A nanobody against a Cytophagales FeS-binding protein

The starting design is a 122-residue nanobody that sits against a largely helical face of an FeS-binding protein from Cytophagales. All structures and effects on binding here come from computational prediction, not laboratory tests.

Target sequence: MENKNLRIRINLDRSFHADDLKLRYTLVDTIEDRGIGEVWEEGMGDGYLELNVELDYSEEKVQEINSILASLGLKESTELFLEELE

Starting nanobody: QVQLVETGGGLVQAGGSLRLSCAASGNIFSFFRLGWYRQAPGKQRELVAAIYAFGITSYADSVQGRFTISRDNAKNAVYLQMNSLTPEDTAVYFCNAKDTYFGLSSRGEQYWGQGTQVTVSS

Predicted structure:
């Protein structure tokens, strides 16, 4: 059982625009539709968007998340943090 | 308000192809998540294919490589091309649209069609 939290932080390096929410919605929908995990928190701050995903961890799931991020042009601006559940 | 109507279902022999169409009578925008679900007798409804903003798609493992979802925003329509059909693909197929534009949450309002029957004989 590899149940973990994956925190995904997308750094936009600029002020937030309404279209940036479409990126987060696309990530949430693809993560859940593909069965990668369950998104339980969505957030944003000045210059960033963030997701928290509860998942049964595997390298394949992280590789798939990286593939989605690459498709959105976000791989180099995104940090992934694998964390124990609290 | 969005109303969705599926067409293109029917009876087909194994190995055959069908193309499902879903016409929307209200506005569907490029940011909507559009999808096809199916439900076979005695089974729960499952996602078959989805198409998102930015041209991203997802497919159930059982249909990967055989089915293709597409959208035509000018015609307000979404399609599912189904090739190499097997009896396990027999189900009622439903068109789905999810509107997330006005929420901060990805849990936006969903719209469903009535469904179209697909039957694949051996």
């Amino acid at each position: 059982m590899e149940n973990k939290n994956l925190r995904i932080r997308i750094n936009l390096d600029r002020s937030f625009h309404a279209d940036d929410l479409k990126l987060r919605y696309t990530l949430v929908d693809t993560i859940e539709d593909r069965g990668i995990g369950e998104v339980w928190e969505e957030g944003m701050g000045d210059g960033y968007l963030e997701l928290n995903v509860e998942l049964d961890y595997s390298e394949e799931k992280v590789q798939e998340i990286n593939s989605i991020l690459a498709s959105l042009g976000l791989k180099e601006s995104t940090e992934l943090f694998l964390e124990e559940l609290e | 308000q969005v109303q969705l109507v599926e067409t293109g279902g029917g009876l087909v022999q194994a190995g055959g192809s069908l193309r499902l169409s879903c016409a929307a009578s209200g506005n569907i925008f490029s940011f909507f998540r559009l999808g096809w679900y199916r439900q076979a007798p005695g089974k729960q409804r499952e996602l078959v294919a989805a198409i998102y903003a930015f041209g991203i798609t997802s497919y159930a493992d059982s249909v990967q490589g055989r089915f293709t979802i597409s959208r035509d925003n000018a015609k307000n329509a979404v399609y599912l091309q189904m090739n190499s059909l097997t009896p396990e693909d027999t189900a009622v197929y439903f068109c789905n649209a999810k509107d997330t534009y006005f929420g901060l949450s990805s849990r936006g309002e969903q719209y469903w069609g009535q469904g179209t029957q697909v039957t694949v004989s051996s």

Numbering is sequential along each chain rather than by an antibody scheme, and residues belong to the binder unless marked as the target's. In CDR1, Phe31 rests on target Lys22 and Arg33 pairs with target Asp33. CDR2 lies across target Leu23, Asp33, Arg34 and Leu72, while CDR3 reaches target Tyr25, Asp29 and Glu42. Each candidate is built from the incumbent, the best design so far.

Problem: Do R33S, G103T and L104R leave the binder binding better or worse than the starting design?

Solution: Far worse, by prediction. Ser33 hydrogen-bonds to target Asp29 but loses arginine's salt bridge to target Asp33. In CDR3, Thr103 and Arg104 give up backbone hydrogen bonds to target Tyr25 and Arg24. The blame cannot be divided.

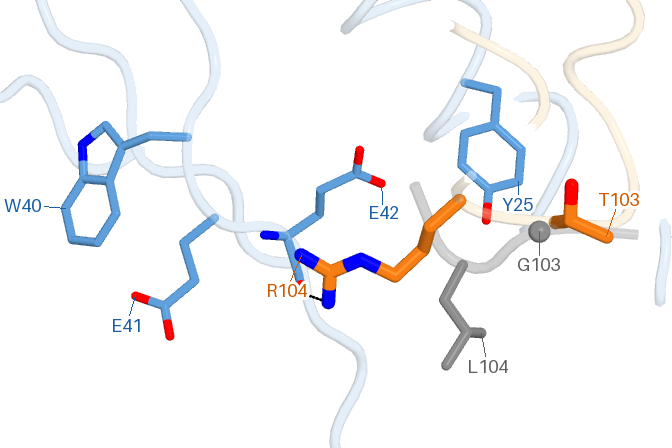
L104R and G103T near target Tyr25, Trp40, Glu41 and Glu42, with old side chains gray, new ones orange and target residues blue. Dashes in these pictures mark polar contacts in a single prediction; the text goes by what most predictions agree on, which may be fewer bonds.

Problem: If the binder carries Y52S, F54H and T57W in CDR2, does binding get stronger?

Solution: No, it is predicted to weaken greatly, and no reliable pose emerges. Tyr52 covers target Asp29, Thr30 and Asp33, Phe54 covers target Lys22, Leu23 and Leu72, and the Thr57 backbone bonds to target Arg34. Smaller, more polar replacements for the two rings probably sacrifice packing.

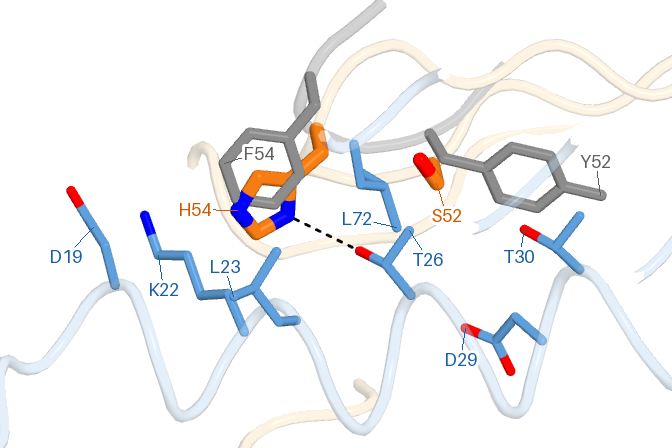
F54H and Y52S with target Lys22, Leu23, Asp29, Thr30 and Leu72.

Problem: Does S58A leave the target bound more firmly?

Solution: No, far less firmly in the model, which cannot place the binder with confidence. Ser58 in CDR2 touches and hydrogen-bonds to target Arg34. Alanine lacks only the hydroxyl, so that bond appears important.

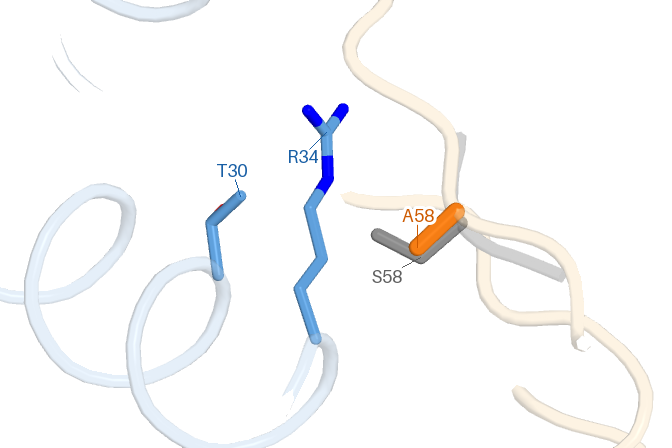
S58A with target Thr30 and Arg34.

Problem: Is binding better or worse with G103K in CDR3?

Solution: Neither; predicted binding is about equal. Glycine's backbone hydrogen bond to target Tyr25 disappears and lysine only grazes that residue, suggesting the bond is dispensable. The incumbent stays.

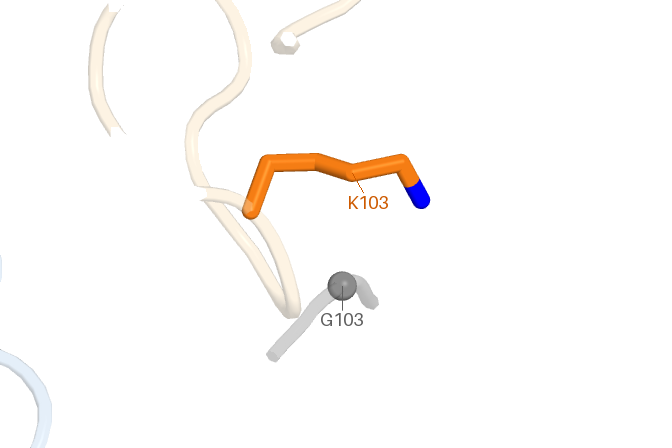
G103K, with no target residue near enough to draw.

Problem: Would Y52F strengthen binding?

Solution: No, a large weakening is predicted, with no trustworthy pose. Phenylalanine keeps the ring but lacks the hydroxyl that lets Tyr52 hydrogen-bond to target Asp33. Packing alone seems insufficient here.

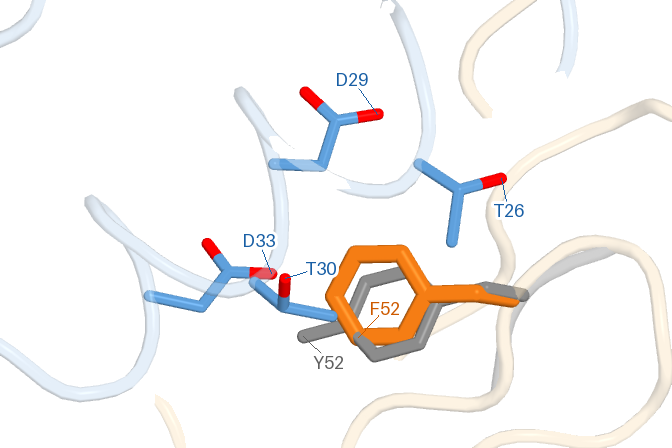
Y52F with target Thr26, Asp29, Thr30 and Asp33.

Problem: Is the target held more firmly with L104W in CDR3?

Solution: No, about as firmly, by prediction. Trp104 keeps the backbone bond to target Arg24, adds one to target Tyr25 and packs against target Leu21 and Met44. The extra contacts bring no evident benefit, and the mutation is not kept.

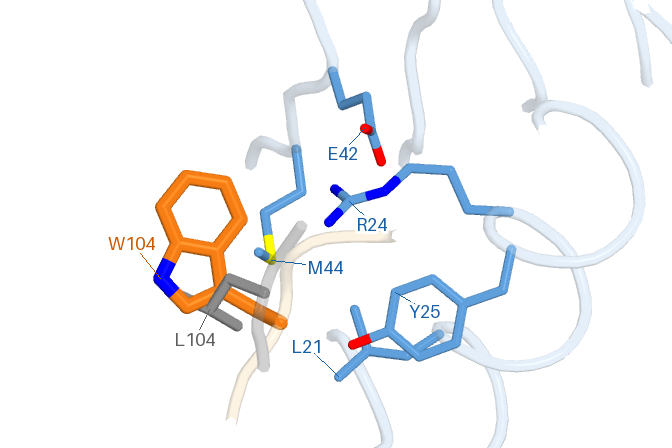
L104W with target Leu21, Arg24, Tyr25 and Met44.

Problem: With S58L, S105T and S106R, does the candidate bind better or worse than the incumbent?

Solution: Far worse in the prediction, which leaves the placement uncertain. Ser105 has little contact to lose, but Ser106 hydrogen-bonds to target Glu42. Leu58, like alanine earlier, has no hydroxyl for target Arg34, which alone might account for the result.

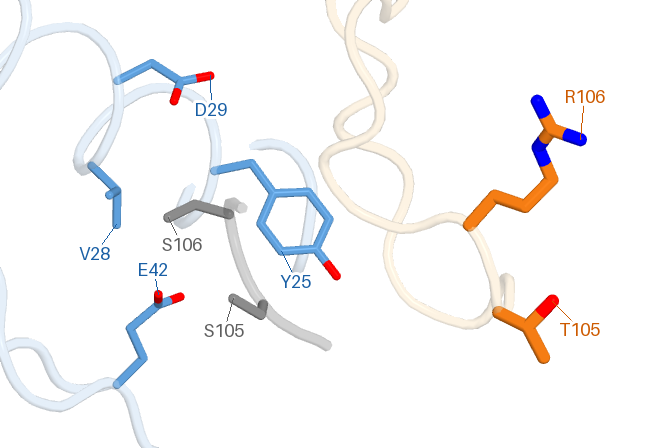
S106R and S105T with target Tyr25, Val28, Asp29 and Glu42.

Problem: If the binder carries S30D in CDR1, does binding strengthen?

Solution: Yes, it is predicted to strengthen, and this candidate becomes the incumbent. Neither serine nor aspartate makes a steady target contact here. Ile56 gains packing on target Thr26, but the contacts offer no direct explanation.

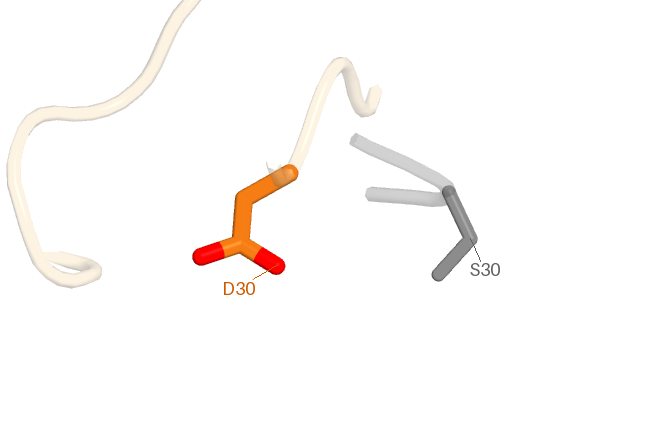
S30D, with no target residue close enough to show.

Problem: Do R33K, I56P and L104P hold the target more firmly than the incumbent does?

Solution: No, the modelled hold is far weaker. Lys33 keeps the salt bridge to target Asp33 but stops packing on target Asp29, and Pro56 loses target Ser71. Pro104 settles against target Tyr25 and Val28, yet Thr100 and Gly103 leave that tyrosine and Lys98 loses its bridge to target Asp29. Proline may be reshaping CDR3.

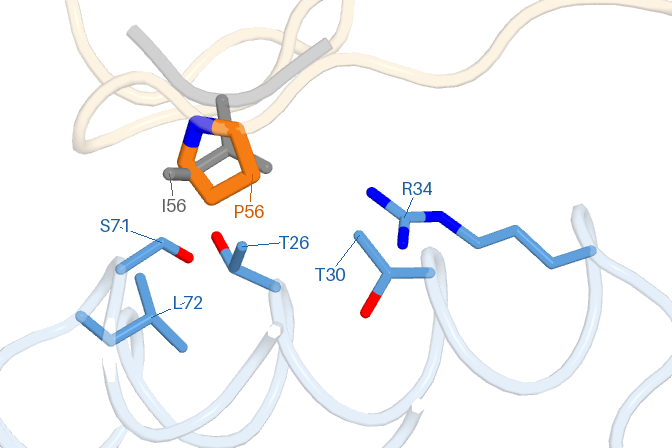
I56P with target Thr26, Ser71 and Leu72.

Problem: Is binding better or worse with Y52R, I56D and L104I?

Solution: Far worse, as computed, with no dependable pose. Leu104 only brushes the target in the incumbent, so suspicion falls on CDR2. There the tyrosine that bonds to target Asp33 is gone, and a charge replaces the isoleucine lying against greasy target Leu72.

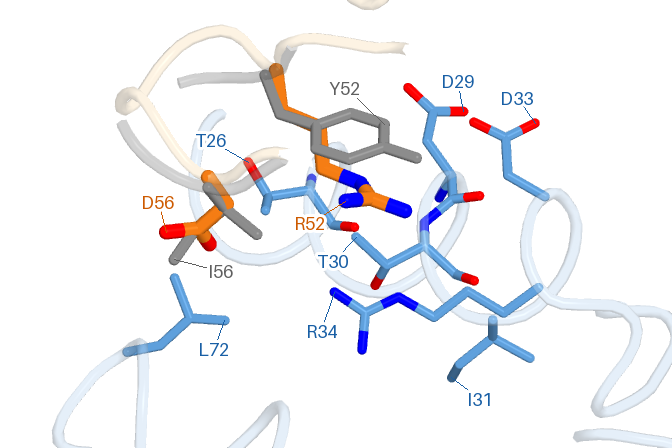
Y52R and I56D with target Thr26, Asp33, Arg34 and Leu72.

Problem: Would A50H, I56S and S105F strengthen binding?

Solution: No, they are predicted to weaken it greatly, and the pose is unresolved. Ala50 and Ser105 only skim target Asp33 and Tyr25 respectively, and larger residues may not fit. Serine is probably too small to replace Ile56 against target Thr26, Ser71 and Leu72.

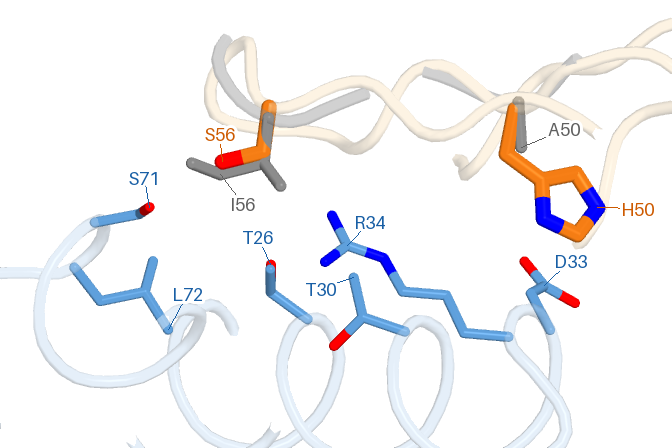
I56S and A50H with target Thr26, Asp33, Ser71 and Leu72.

Problem: Does F102G leave the target bound more firmly?

Solution: No, just as firmly in the model. Neither residue keeps steady contact with the target, so this CDR3 ring seems to contribute little. The incumbent stays.

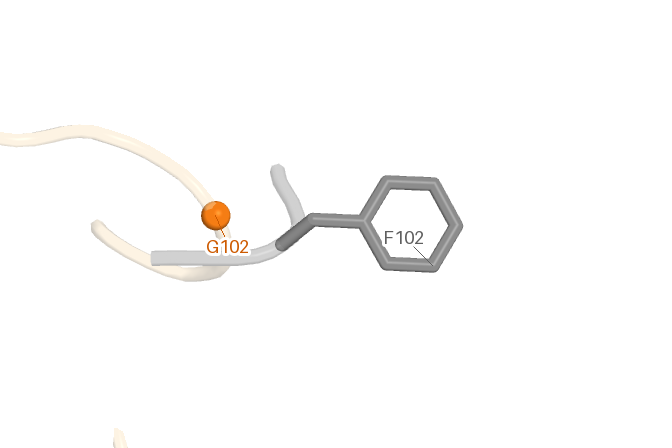
F102G, with no target residue within drawing range.

Problem: Does a candidate with K98Q in CDR3 bind the target better or worse than the incumbent?

Solution: Worse, by prediction. Neutral glutamine loses lysine's salt bridge to target Asp29 and finds no steady partner. Ser106 also loses contacts with target Tyr25, Val28 and Glu42, so the charge pair may help position the loop.

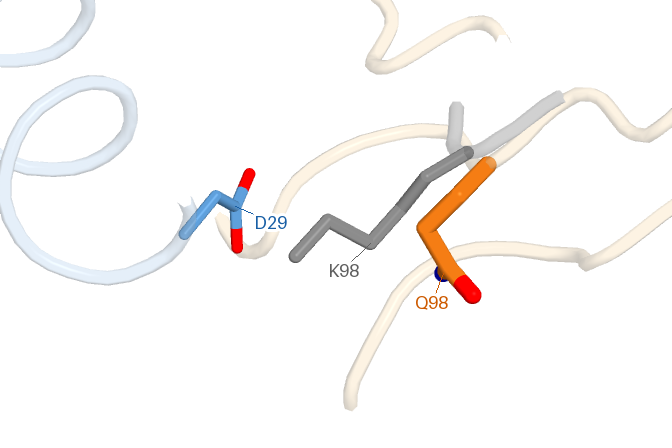
K98Q with target Asp29.

Problem: If the binder carries S105G, does binding get stronger?

Solution: No, it is expected to weaken. Both residues sit at the fringe of target Tyr25, and Phe54 even gains packing on target Thr26. The contacts do not explain the loss, though glycine may make CDR3 too flexible.

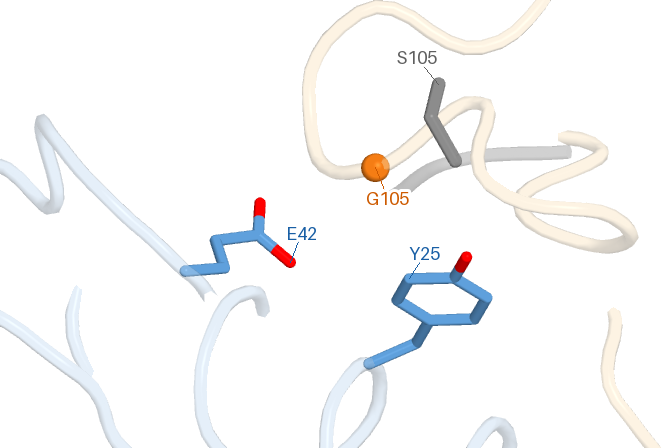
S105G with target Tyr25 and Glu42.

Problem: Is the target held more firmly with R33H, A53P and K98R?

Solution: Yes, more firmly by prediction, and all three join S30D in the incumbent. His33 gives up the salt bridge to target Asp33 but hydrogen-bonds to target Asp29 and packs on target Tyr25. Arg98, with its broad charged tip, bridges both aspartates, plausibly taking over the job of Arg33. Pro53 in CDR2 hardly meets the target. In this design Asp30 also pairs with target Lys22. No single mutation can claim the gain.

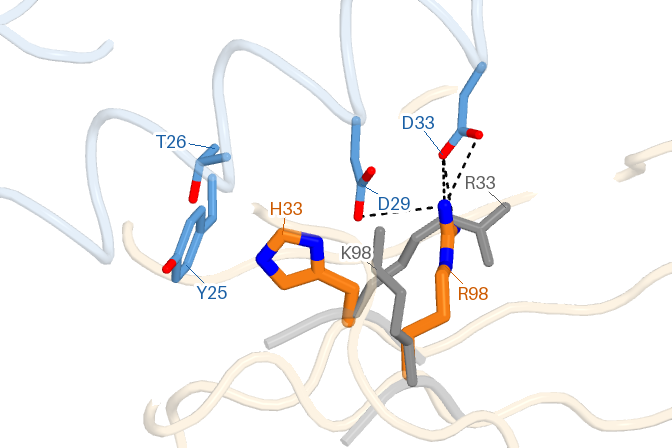
R33H and K98R with target Tyr25, Thr26, Asp29 and Asp33.

Problem: Is the target bound better or worse after P53I, T100V and S106R?

Solution: Worse, in the prediction, despite new salt bridges from Arg106 to target Glu32 and Glu42. Val100 packs on target Tyr25 as threonine does. Ile53 reaches target Lys22 while Asp30 loses its bridge to that lysine, and Ile56 leaves target Thr26. These losses may outweigh the additions.

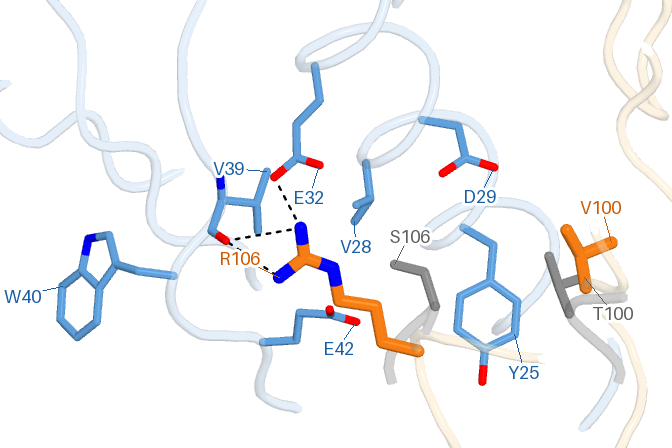
S106R and T100V with target Tyr25, Val28, Glu32 and Glu42.

Problem: Would F32Y, T100V and L104F strengthen binding?

Solution: No, predicted binding weakens. Position 32 in CDR1 still has no steady contact, Val100 stays on target Tyr25, and Phe104 merely grazes target Glu42. Elsewhere, Phe31 loses target Lys22 and Ile56 loses target Ser71. T100V appears in both weaker candidates built on this incumbent but is never tested alone.

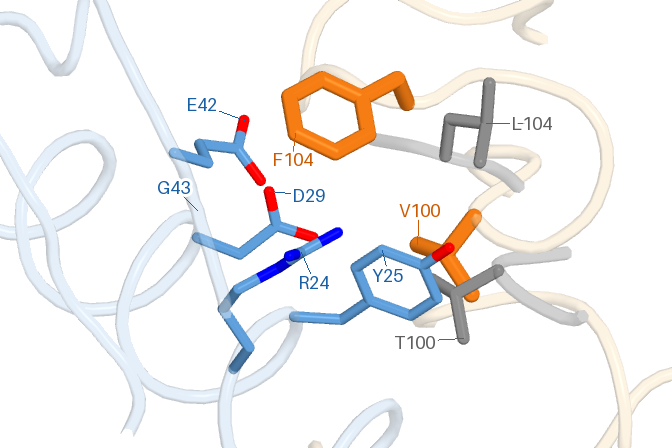
T100V and L104F with target Arg24, Tyr25, Asp29 and Glu42.

The best design overall carries S30D, R33H, A53P and K98R. It is predicted to bind far better than the start, with a confidently modelled interface.

Final nanobody: QVQLVETGGGLVQAGGSLRLSCAASGNIFDFFHLGWYRQAPGKQRELVAAIYPFGITSYADSVQGRFTISRDNAKNAVYLQMNSLTPEDTAVYFCNARDTYFGLSSRGEQYWGQGTQVTVSS

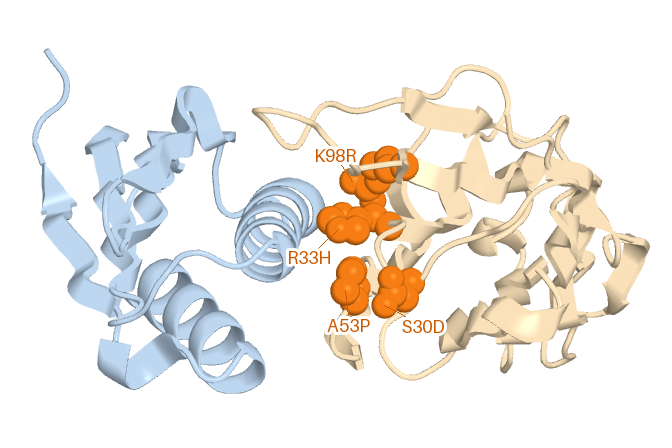
The final complex, with the target pale blue, the binder pale orange and the changed side chains as orange spheres.

For this target, the predictions favor hydroxyl-bearing Tyr52 and Ser58, facing target Asp33 and Arg34, and a positive charge at position 98 for target Asp29. The best combination has Arg98 reaching both aspartates, His33 against target Tyr25 and Asp29, and acidic Asp30 beside target Lys22. It also keeps Phe31 on that lysine, Thr100 on target Tyr25, and hydrophobic Phe54 and Ile56 on target Leu72, though none of these is tested singly.

The predictions argue against removing the hydroxyl at 52 or 58, neutralizing 98 or putting glycine at 105, and more tentatively against polar residues at 54 and 56. Positions 102 to 104 tolerate the single mutations tried, but added bulk and contacts there bring no predicted gain.